# Editing a minibinder against a Bacteroidota HMA domain-containing protein

Target sequence: MKRLILIMLICITNLAFGQINNKKIETVKIQTSAICDMCEDLIVQQNLAFEKGVRYAEMDLKTGVLTVNYRKDKTSVSHLRSLISSLGYRADSVKADSLAYENLHFCCKKPFEDEK

Starting binder, an 80-residue minibinder: PSPLMILLDTLLELAEDPEDEELFIEVFKRLIEQFKREGFYLRAENSQKALDDFIKNGKDYKKIREYLERMKKAQEEDEQ

Co-folded model of the target and the binder:
Amino acid sequence: MKRLILIMLICITNLAFGQINNKKIETVKIQTSAICDMCEDLIVQQNLAFEKGVRYAEMDLKTGVLTVNYRKDKTSVSHLRSLISSLGYRADSVKADSLAYENLHFCCKKPFEDEK
Amino acid sequence: PSPLMILLDTLLELAEDPEDEELFIEVFKRLIEQFKREGFYLRAENSQKALDDFIKNGKDYKKIREYLERMKKAQEEDEQ
């Protein structure tokens, strides 16, 4: 019985091909203030991995630049920037939410420089 | 939600013996492959890490159930 369920599952996945829809998919690069693996884990693994429309995301920790591949009909660059800001990180011209920044782990904070 | 996600929910409720666990792991692997085929590479990668942790760290069904609930919600939001 349980093996028949597995066989049915294999057949369903082969027959019910998830349609790669014709919706517009875009890639964007967002400059962030992320500086360490903990920053990447919070932004990408703990948040973007569950965000609607996000297909792929990768952060370059040397530069803080985040590359996001996403569905334009489900989300937007402005929403992605706001999400990153809400986690305490700068996202392009969107400043980090101050409260979220203060709650970040020490290794995720730069030495204090005034951003004027 | 995908048929694989529904099946995983069912297996979590009915898992009683080692064969049920083996089946759960196999279905979970199929979900990962489906994410790759659909181009959801971040979901596939994150799901693989969750499965690896489940297998390696004593098969914490509470933790993997919470993961699957988050992923199910993400799938549902994509469908809206």

The site on this HMA domain-containing protein includes its N-terminal helix, a helical stretch from Glu40 to Phe50, the loop and strand running on to Ala57, and Lys74 in a separate loop. The binder has four helices.

All structures and binding outcomes here are computer predictions, and none comes from an experiment. Each design makes one edit to the template, the best binder so far, and is compared with it.

## Contacts along the target's helices

Is K49R predicted to be harmful or helpful to the complex?

Result: Helpful. Lys49, in binder helix 3, only grazes target Gln45, whereas arginine rests against it. Binder Asn46 also gains a hydrogen bond to Gln45. The broad, flat guanidinium group probably covers this polar residue better than lysine's small tip does. K49R enters the template.

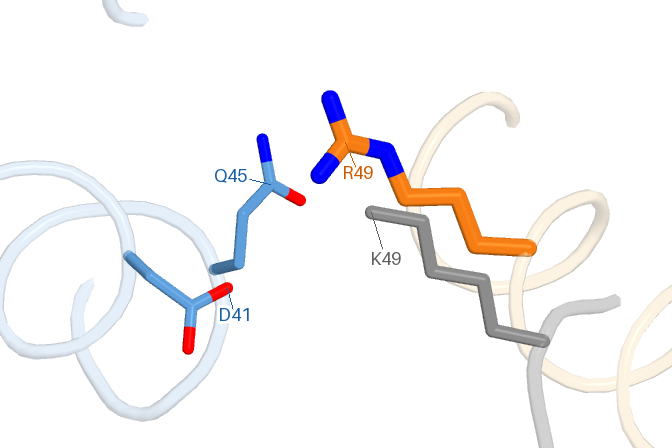
The K49R edit beside target Asp41 and Gln45, with the old side chain in gray, the new one in orange and target residues in blue. Dashes in these pictures mark polar contacts in a single prediction; some don't hold up in repeat predictions, and the text doesn't count them.

If we make M71I, do we lose predicted affinity?

Result: Yes, it falls. Methionine and isoleucine at this helix 4 position both lie against target Phe50, so the contacts alone do not explain the loss. Flexible methionine may fit the aromatic ring better than a shorter, branched side chain. Met71 stays.

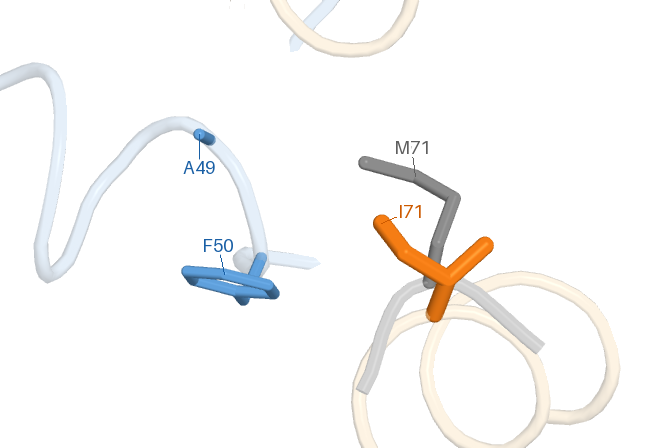
The M71I edit with target Ala49 and Phe50.

True or false: L7Y strengthens modelled binding.

Result: False; it is essentially unchanged. In the template, Leu7 of binder helix 1 just brushes target Leu6 and Ile10. Tyrosine settles against target Leu9, but this hydrophobic contact brings no clear benefit, and Leu7 is kept.

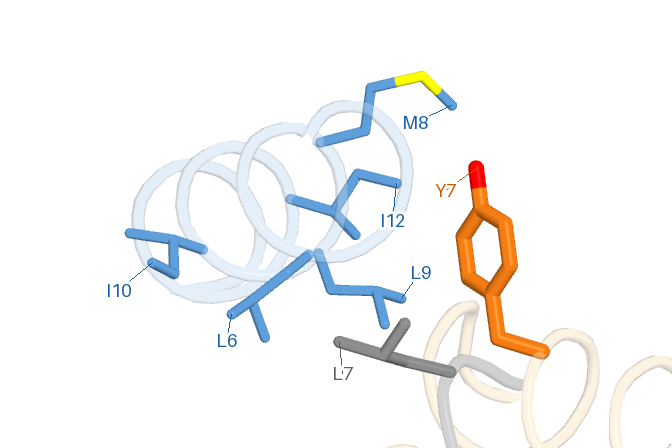
The L7Y edit with target Leu6, Met8, Leu9, Ile10 and Ile12.

Is computed binding worse or better with D78A?

Result: Worse. Asp78, late in binder helix 4, lies against target Lys52 and hydrogen-bonds to the backbone of target Gly53. Alanine loses both contacts, keeping only the bond from its own backbone to target Lys74. A carboxylate seems well suited to this lysine-flanked loop, and Asp78 stays.

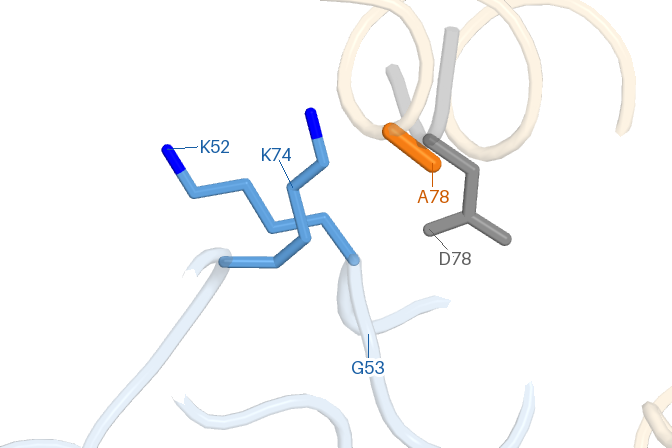
The D78A edit with target Lys52, Gly53 and Lys74.

Does M71S make the predicted association less stable?

Result: Yes, it becomes less stable. Small, polar serine hardly reaches target Phe50, which methionine covers. Binder Glu38 and Phe40 also lose their contacts with target Arg55. Taken with M71I, this suggests that the position needs reach as well as hydrophobicity. The template keeps methionine.

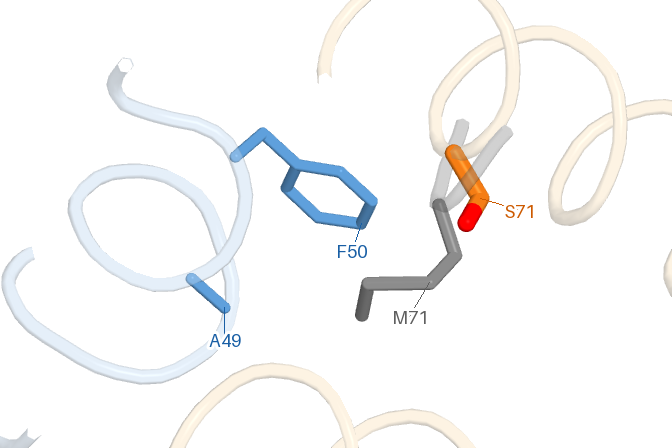
The M71S edit with target Ala49 and Phe50.

## The target's strand and hydrophobic surfaces

Evaluate the effect of L42F on predicted affinity.

Result: It decreases sharply. Leu42, in binder helix 3, nestles among target Val44, Leu48 and Ala49, while its backbone hydrogen-bonds to that of target Arg55. With phenylalanine, no reliable placement of the binder emerges, so the new contacts cannot be read. The ring is plausibly too large for this recess, and the edit is dropped.

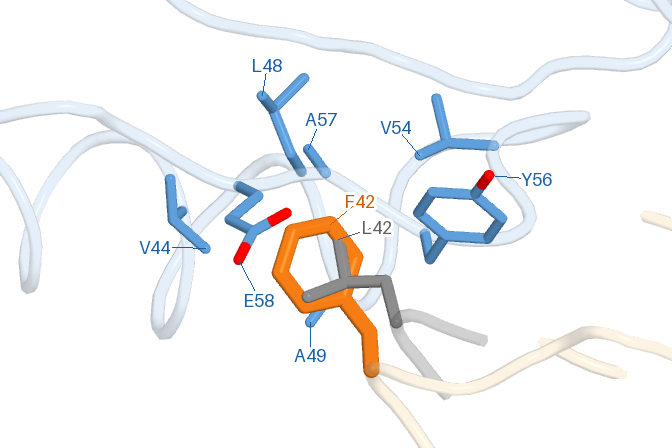
The L42F edit with target Val44, Leu48, Ala49 and Val54, and residues Tyr56 to Glu58.

Is L42I harmful or helpful to the modelled complex?

Result: Harmful. Isoleucine keeps the backbone bond to target Arg55 and the contacts with Val44 and Ala49, but trades target Leu48 for Tyr56. Binder Leu7 also comes to rest on target Leu6. Since isoleucine and leucine are the same size, shape appears to matter here too. Leu42 stays.

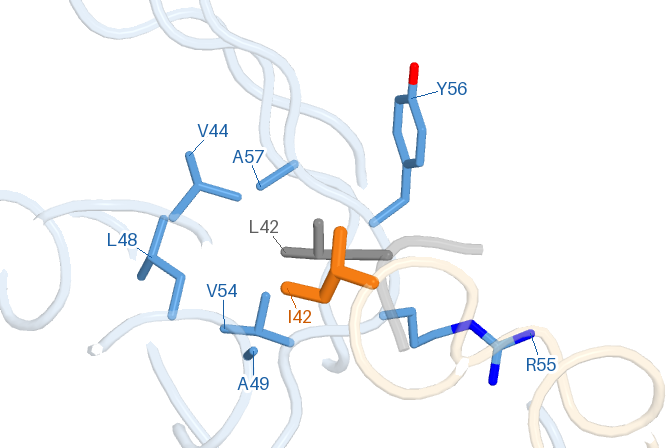
The L42I edit with target Val44, Leu48 and Ala49, and residues Val54 to Ala57.

If we make L7M, should we expect to lose affinity?

Result: No, predicted affinity is kept. Methionine lies against target Leu9 and Ile10, a fuller contact than leucine makes. As with tyrosine, the extra packing gives no advantage, and the template is unchanged.

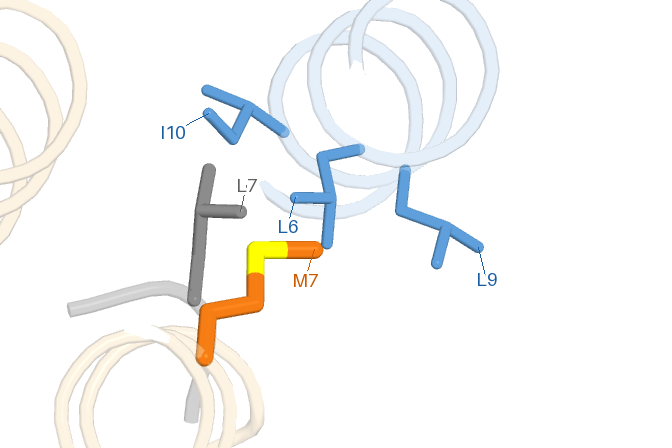
The L7M edit with target Leu6, Leu9 and Ile10.

True or false: Y41E strengthens computed binding.

Result: False; it stays about the same. Position 41, in binder helix 3, holds target Arg55 through a hydrogen bond between the two backbones, which glutamate preserves. That probably explains why an aromatic ring and an acid serve equally well. Tyr41 is retained.

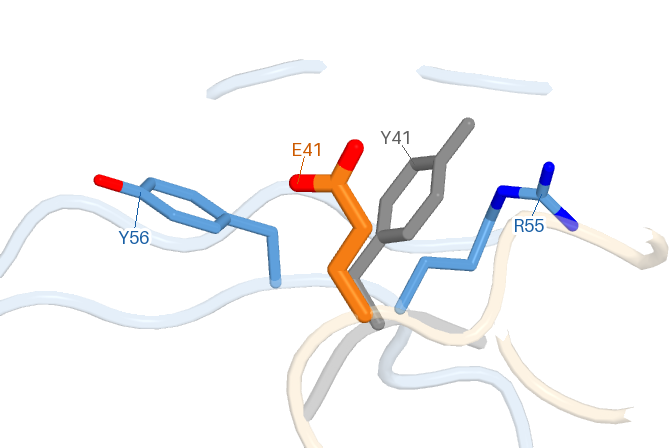
The Y41E edit with target Arg55 and Tyr56.

## Polar contacts and the binder's ends

Is predicted binding worse or better with D20E?

Result: Neither. Asp20, in binder helix 2, forms a salt bridge with target Lys2, while the longer glutamate finds no lasting partner on the target. The bridge seems to contribute little, perhaps because water competes for charges near a chain end. Asp20 remains.

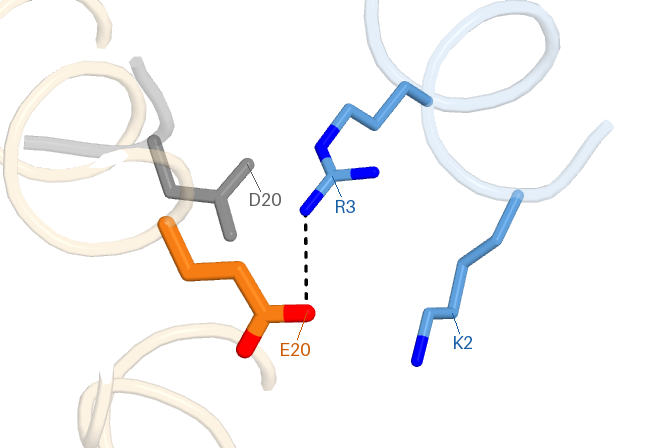
The D20E edit with target Lys2 and Arg3.

Does Q80W make the modelled association less stable?

Result: Yes, stability drops. Gln80, the binder's last residue, only skims target Lys74. With tryptophan, the backbone at this position hydrogen-bonds to Lys74, so the contacts do not account for the loss. The large ring finds no packing partner on the target, and the edit is set aside.

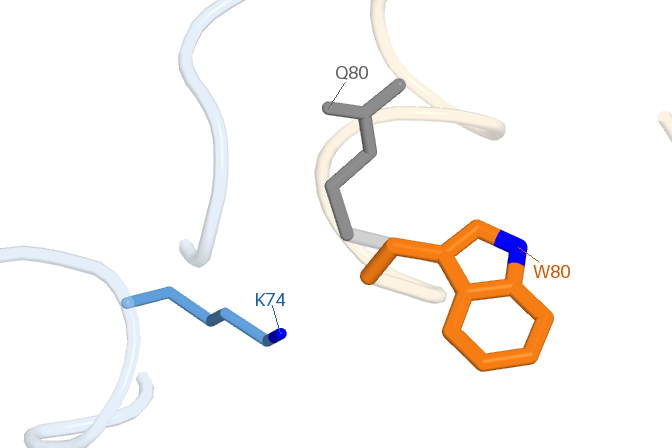
The Q80W edit with target Lys74.

Evaluate the effect of L7Q on computed affinity.

Result: There is no discernible effect. Polar glutamine gives up leucine's light touch on target Leu6 and Ile10 and makes no consistent contact of its own. With aromatic, aliphatic and polar side chains all faring alike, binder position 7 appears to carry little of the interface. Leu7 stays.

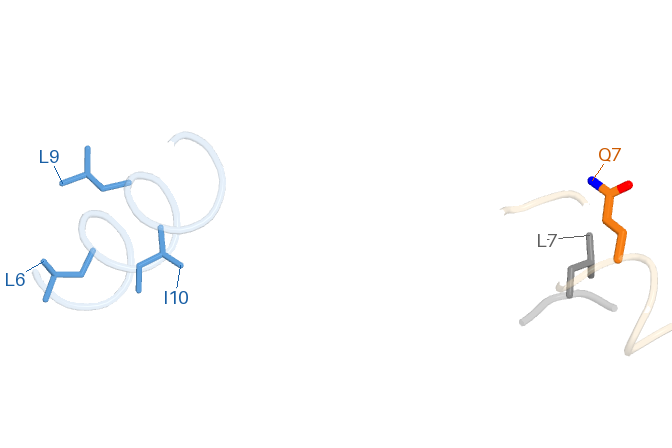
The L7Q edit with target Leu6, Leu9 and Ile10.

Is R49L expected to be harmful or helpful to the complex?

Result: Harmful. Leucine scarcely reaches target Gln45, and binder Asn46 loses its added hydrogen bond to that residue. This reverses both gains from K49R, supporting the idea that arginine's reach and broad tip help organize this polar patch. Arg49 is kept.

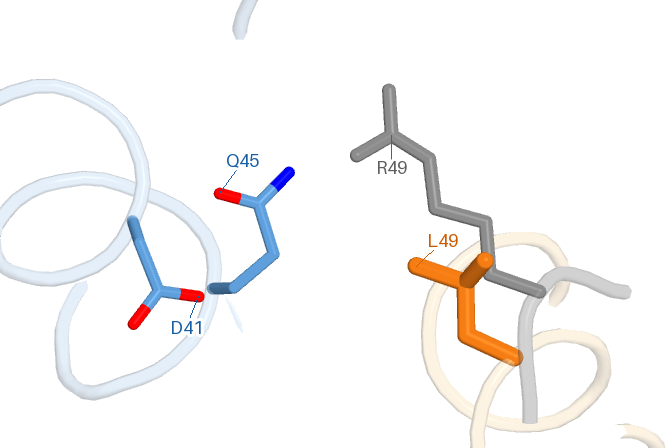
The R49L edit with target Asp41 and Gln45.

## Around target Phe50 and the binder's first loop

If we make R70Y, do we lose predicted affinity?

Result: Yes, it falls steeply. Arg70, in binder helix 4, both lies against target Phe50 and hydrogen-bonds to the backbone of target Gln46. The tyrosine design yields no dependable bound structure. A rigid ring probably cannot perform both jobs of the long, flexible arginine, which stays.

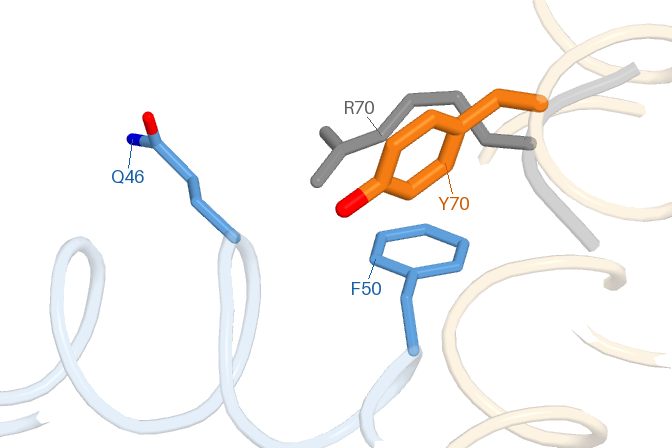
The R70Y edit with target Gln46 and Phe50.

True or false: E16K strengthens modelled binding.

Result: False; it hardly changes. Neither glutamate nor lysine at this binder loop position keeps a contact with the target, which likely explains why reversing the charge is tolerated. Glu16 is retained.

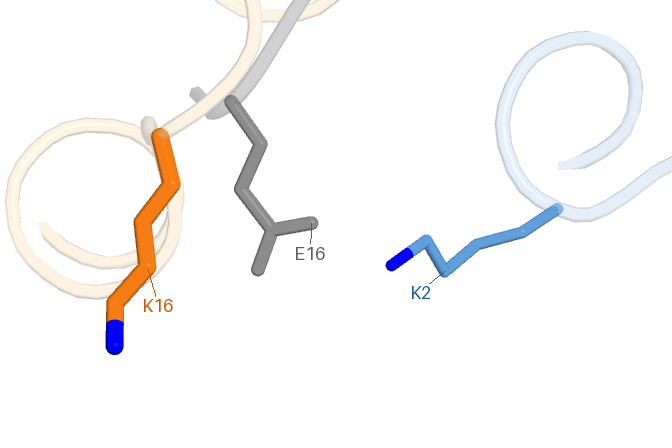
The E16K edit with target Lys2.

Is predicted binding worse or better with R43Q?

Result: Much better. Arg43, in binder helix 3, makes only glancing contact with target Ala49, Glu51, Lys52 and Gly53. Glutamine hydrogen-bonds to the backbones of target Ala49 and Val54. Binder Asp78 also gains a salt bridge with target Arg55, although binder Glu38 loses its bond to Arg55 and binder Glu77 leaves target Lys52.

An amide can both donate and accept hydrogen bonds, which seems to suit this stretch of available backbone. Removing a positive charge near target Lys52 and Arg55 may also help. R43Q joins K49R in the template.

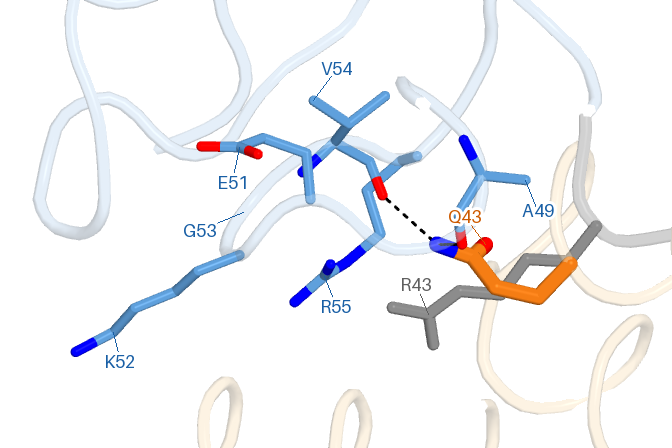
The R43Q edit with target Ala49 and residues Glu51 to Arg55.

Does A74G make the computed association less stable?

Result: Yes, far less stable. Ala74, in binder helix 4, sets its methyl group against target Phe50, while glycine only brushes Phe50 and Lys52. Binder Asp78 loses its bonds to target Gly53 and Arg55, and binder Leu42 leaves target Tyr56.

New contacts from binder Glu38, Tyr41 and Arg49, to target Arg55, Tyr56 and Asp41 respectively, do not compensate. Glycine probably leaves a gap and may also loosen the helix. Ala74 stays.

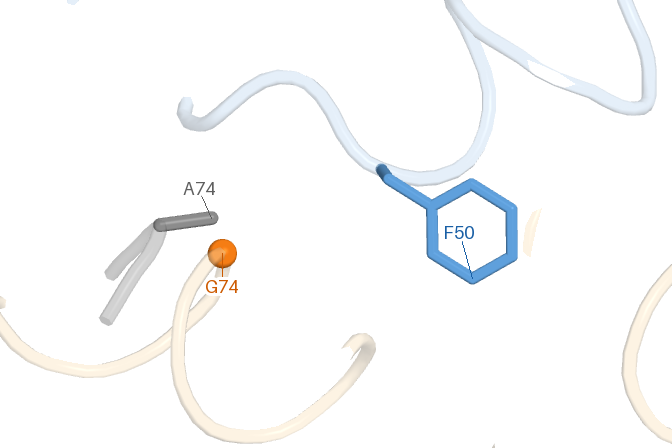
The A74G edit with target Phe50.

Evaluate the effect of R70Q on predicted affinity.

Result: It decreases greatly. Glutamine still lies against target Phe50 but loses the hydrogen bond to the backbone of target Gln46, and the binder shifts. Binder Leu7, Thr10 and Glu26 gain packing on the target's N-terminal helix, while binder Asp20, Leu42 and Asp78 lose contacts with target Lys2, Tyr56 and Gly53, respectively.

Touching Phe50 is apparently not enough, and arginine's longer reach to the backbone may fix the binder's position. Arg70 is kept.

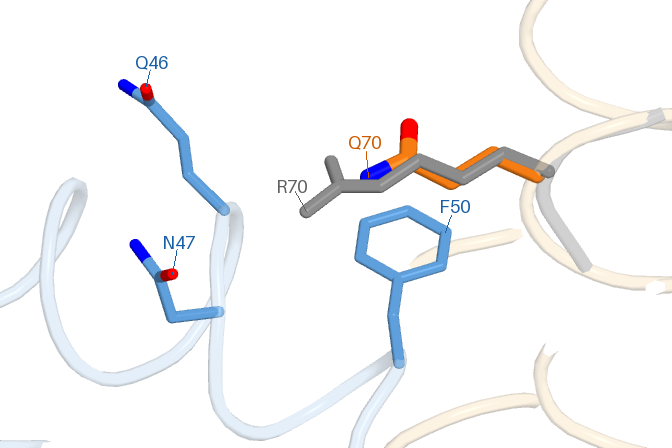
The R70Q edit with target Gln46, Asn47 and Phe50.

Is R70Y predicted to be harmful or helpful now that the template carries Gln43?

Result: Very harmful. Once again, replacing the arginine that engages target Gln46 and Phe50 leaves the binder without a reliable placement. The hydrogen bonds gained at binder position 43 seem unable to make up for Arg70, and the edit is dropped.

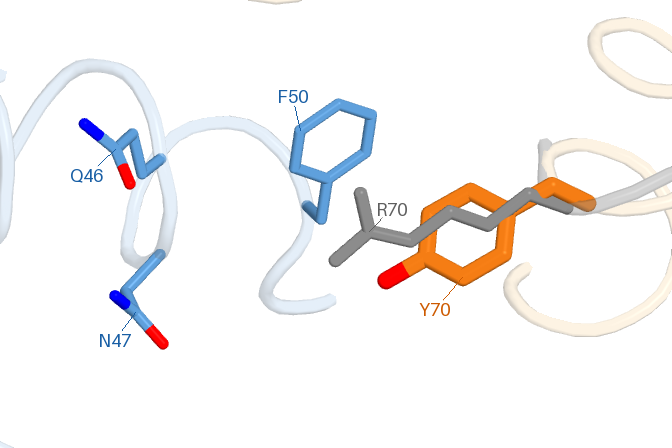
The R70Y edit with target Gln46, Asn47 and Phe50.

## What this target wants from a binder

The best design carries K49R + R43Q. It is predicted to bind far better than the starting binder, with a confidently modelled interface.

Final binder sequence: PSPLMILLDTLLELAEDPEDEELFIEVFKRLIEQFKREGFYLQAENSQRALDDFIKNGKDYKKIREYLERMKKAQEEDEQ

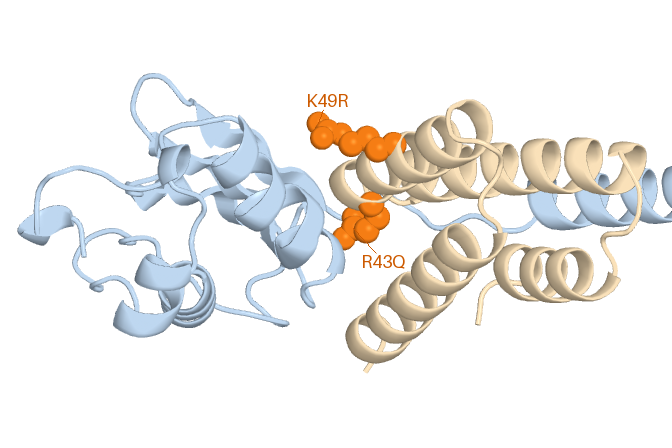
The whole final complex, with the target in pale blue, the binder in pale orange and the side chains changed from the start as orange spheres.

The predictions favor a close hydrophobic fit in two places. Binder Leu42 fills the recess formed by target Val44, Leu48, Ala49 and Tyr56. Binder Tyr67, Arg70, Met71 and Ala74 surround target Phe50, with long, flexible methionine preferred at 71 and alanine's methyl group at 74.

They also favor polar side chains that reach the target's backbone: Gln43 to Ala49 and Val54, Arg70 to Gln46, and Asp78 to Gly53, with an added salt bridge to Arg55. Binder Arg49 packs against target Gln45 and appears to support the hydrogen bond from binder Asn46.

The changes to avoid, by these predictions, are isoleucine or phenylalanine at binder position 42, shorter side chains at 49, 71, 74 and 78, a return to arginine at 43, glutamine or tyrosine at 70, and tryptophan at 80. Positions 7, 16, 20 and 41 tolerate the edits tried, and extra packing on the target's N-terminal helix brings no predicted gain.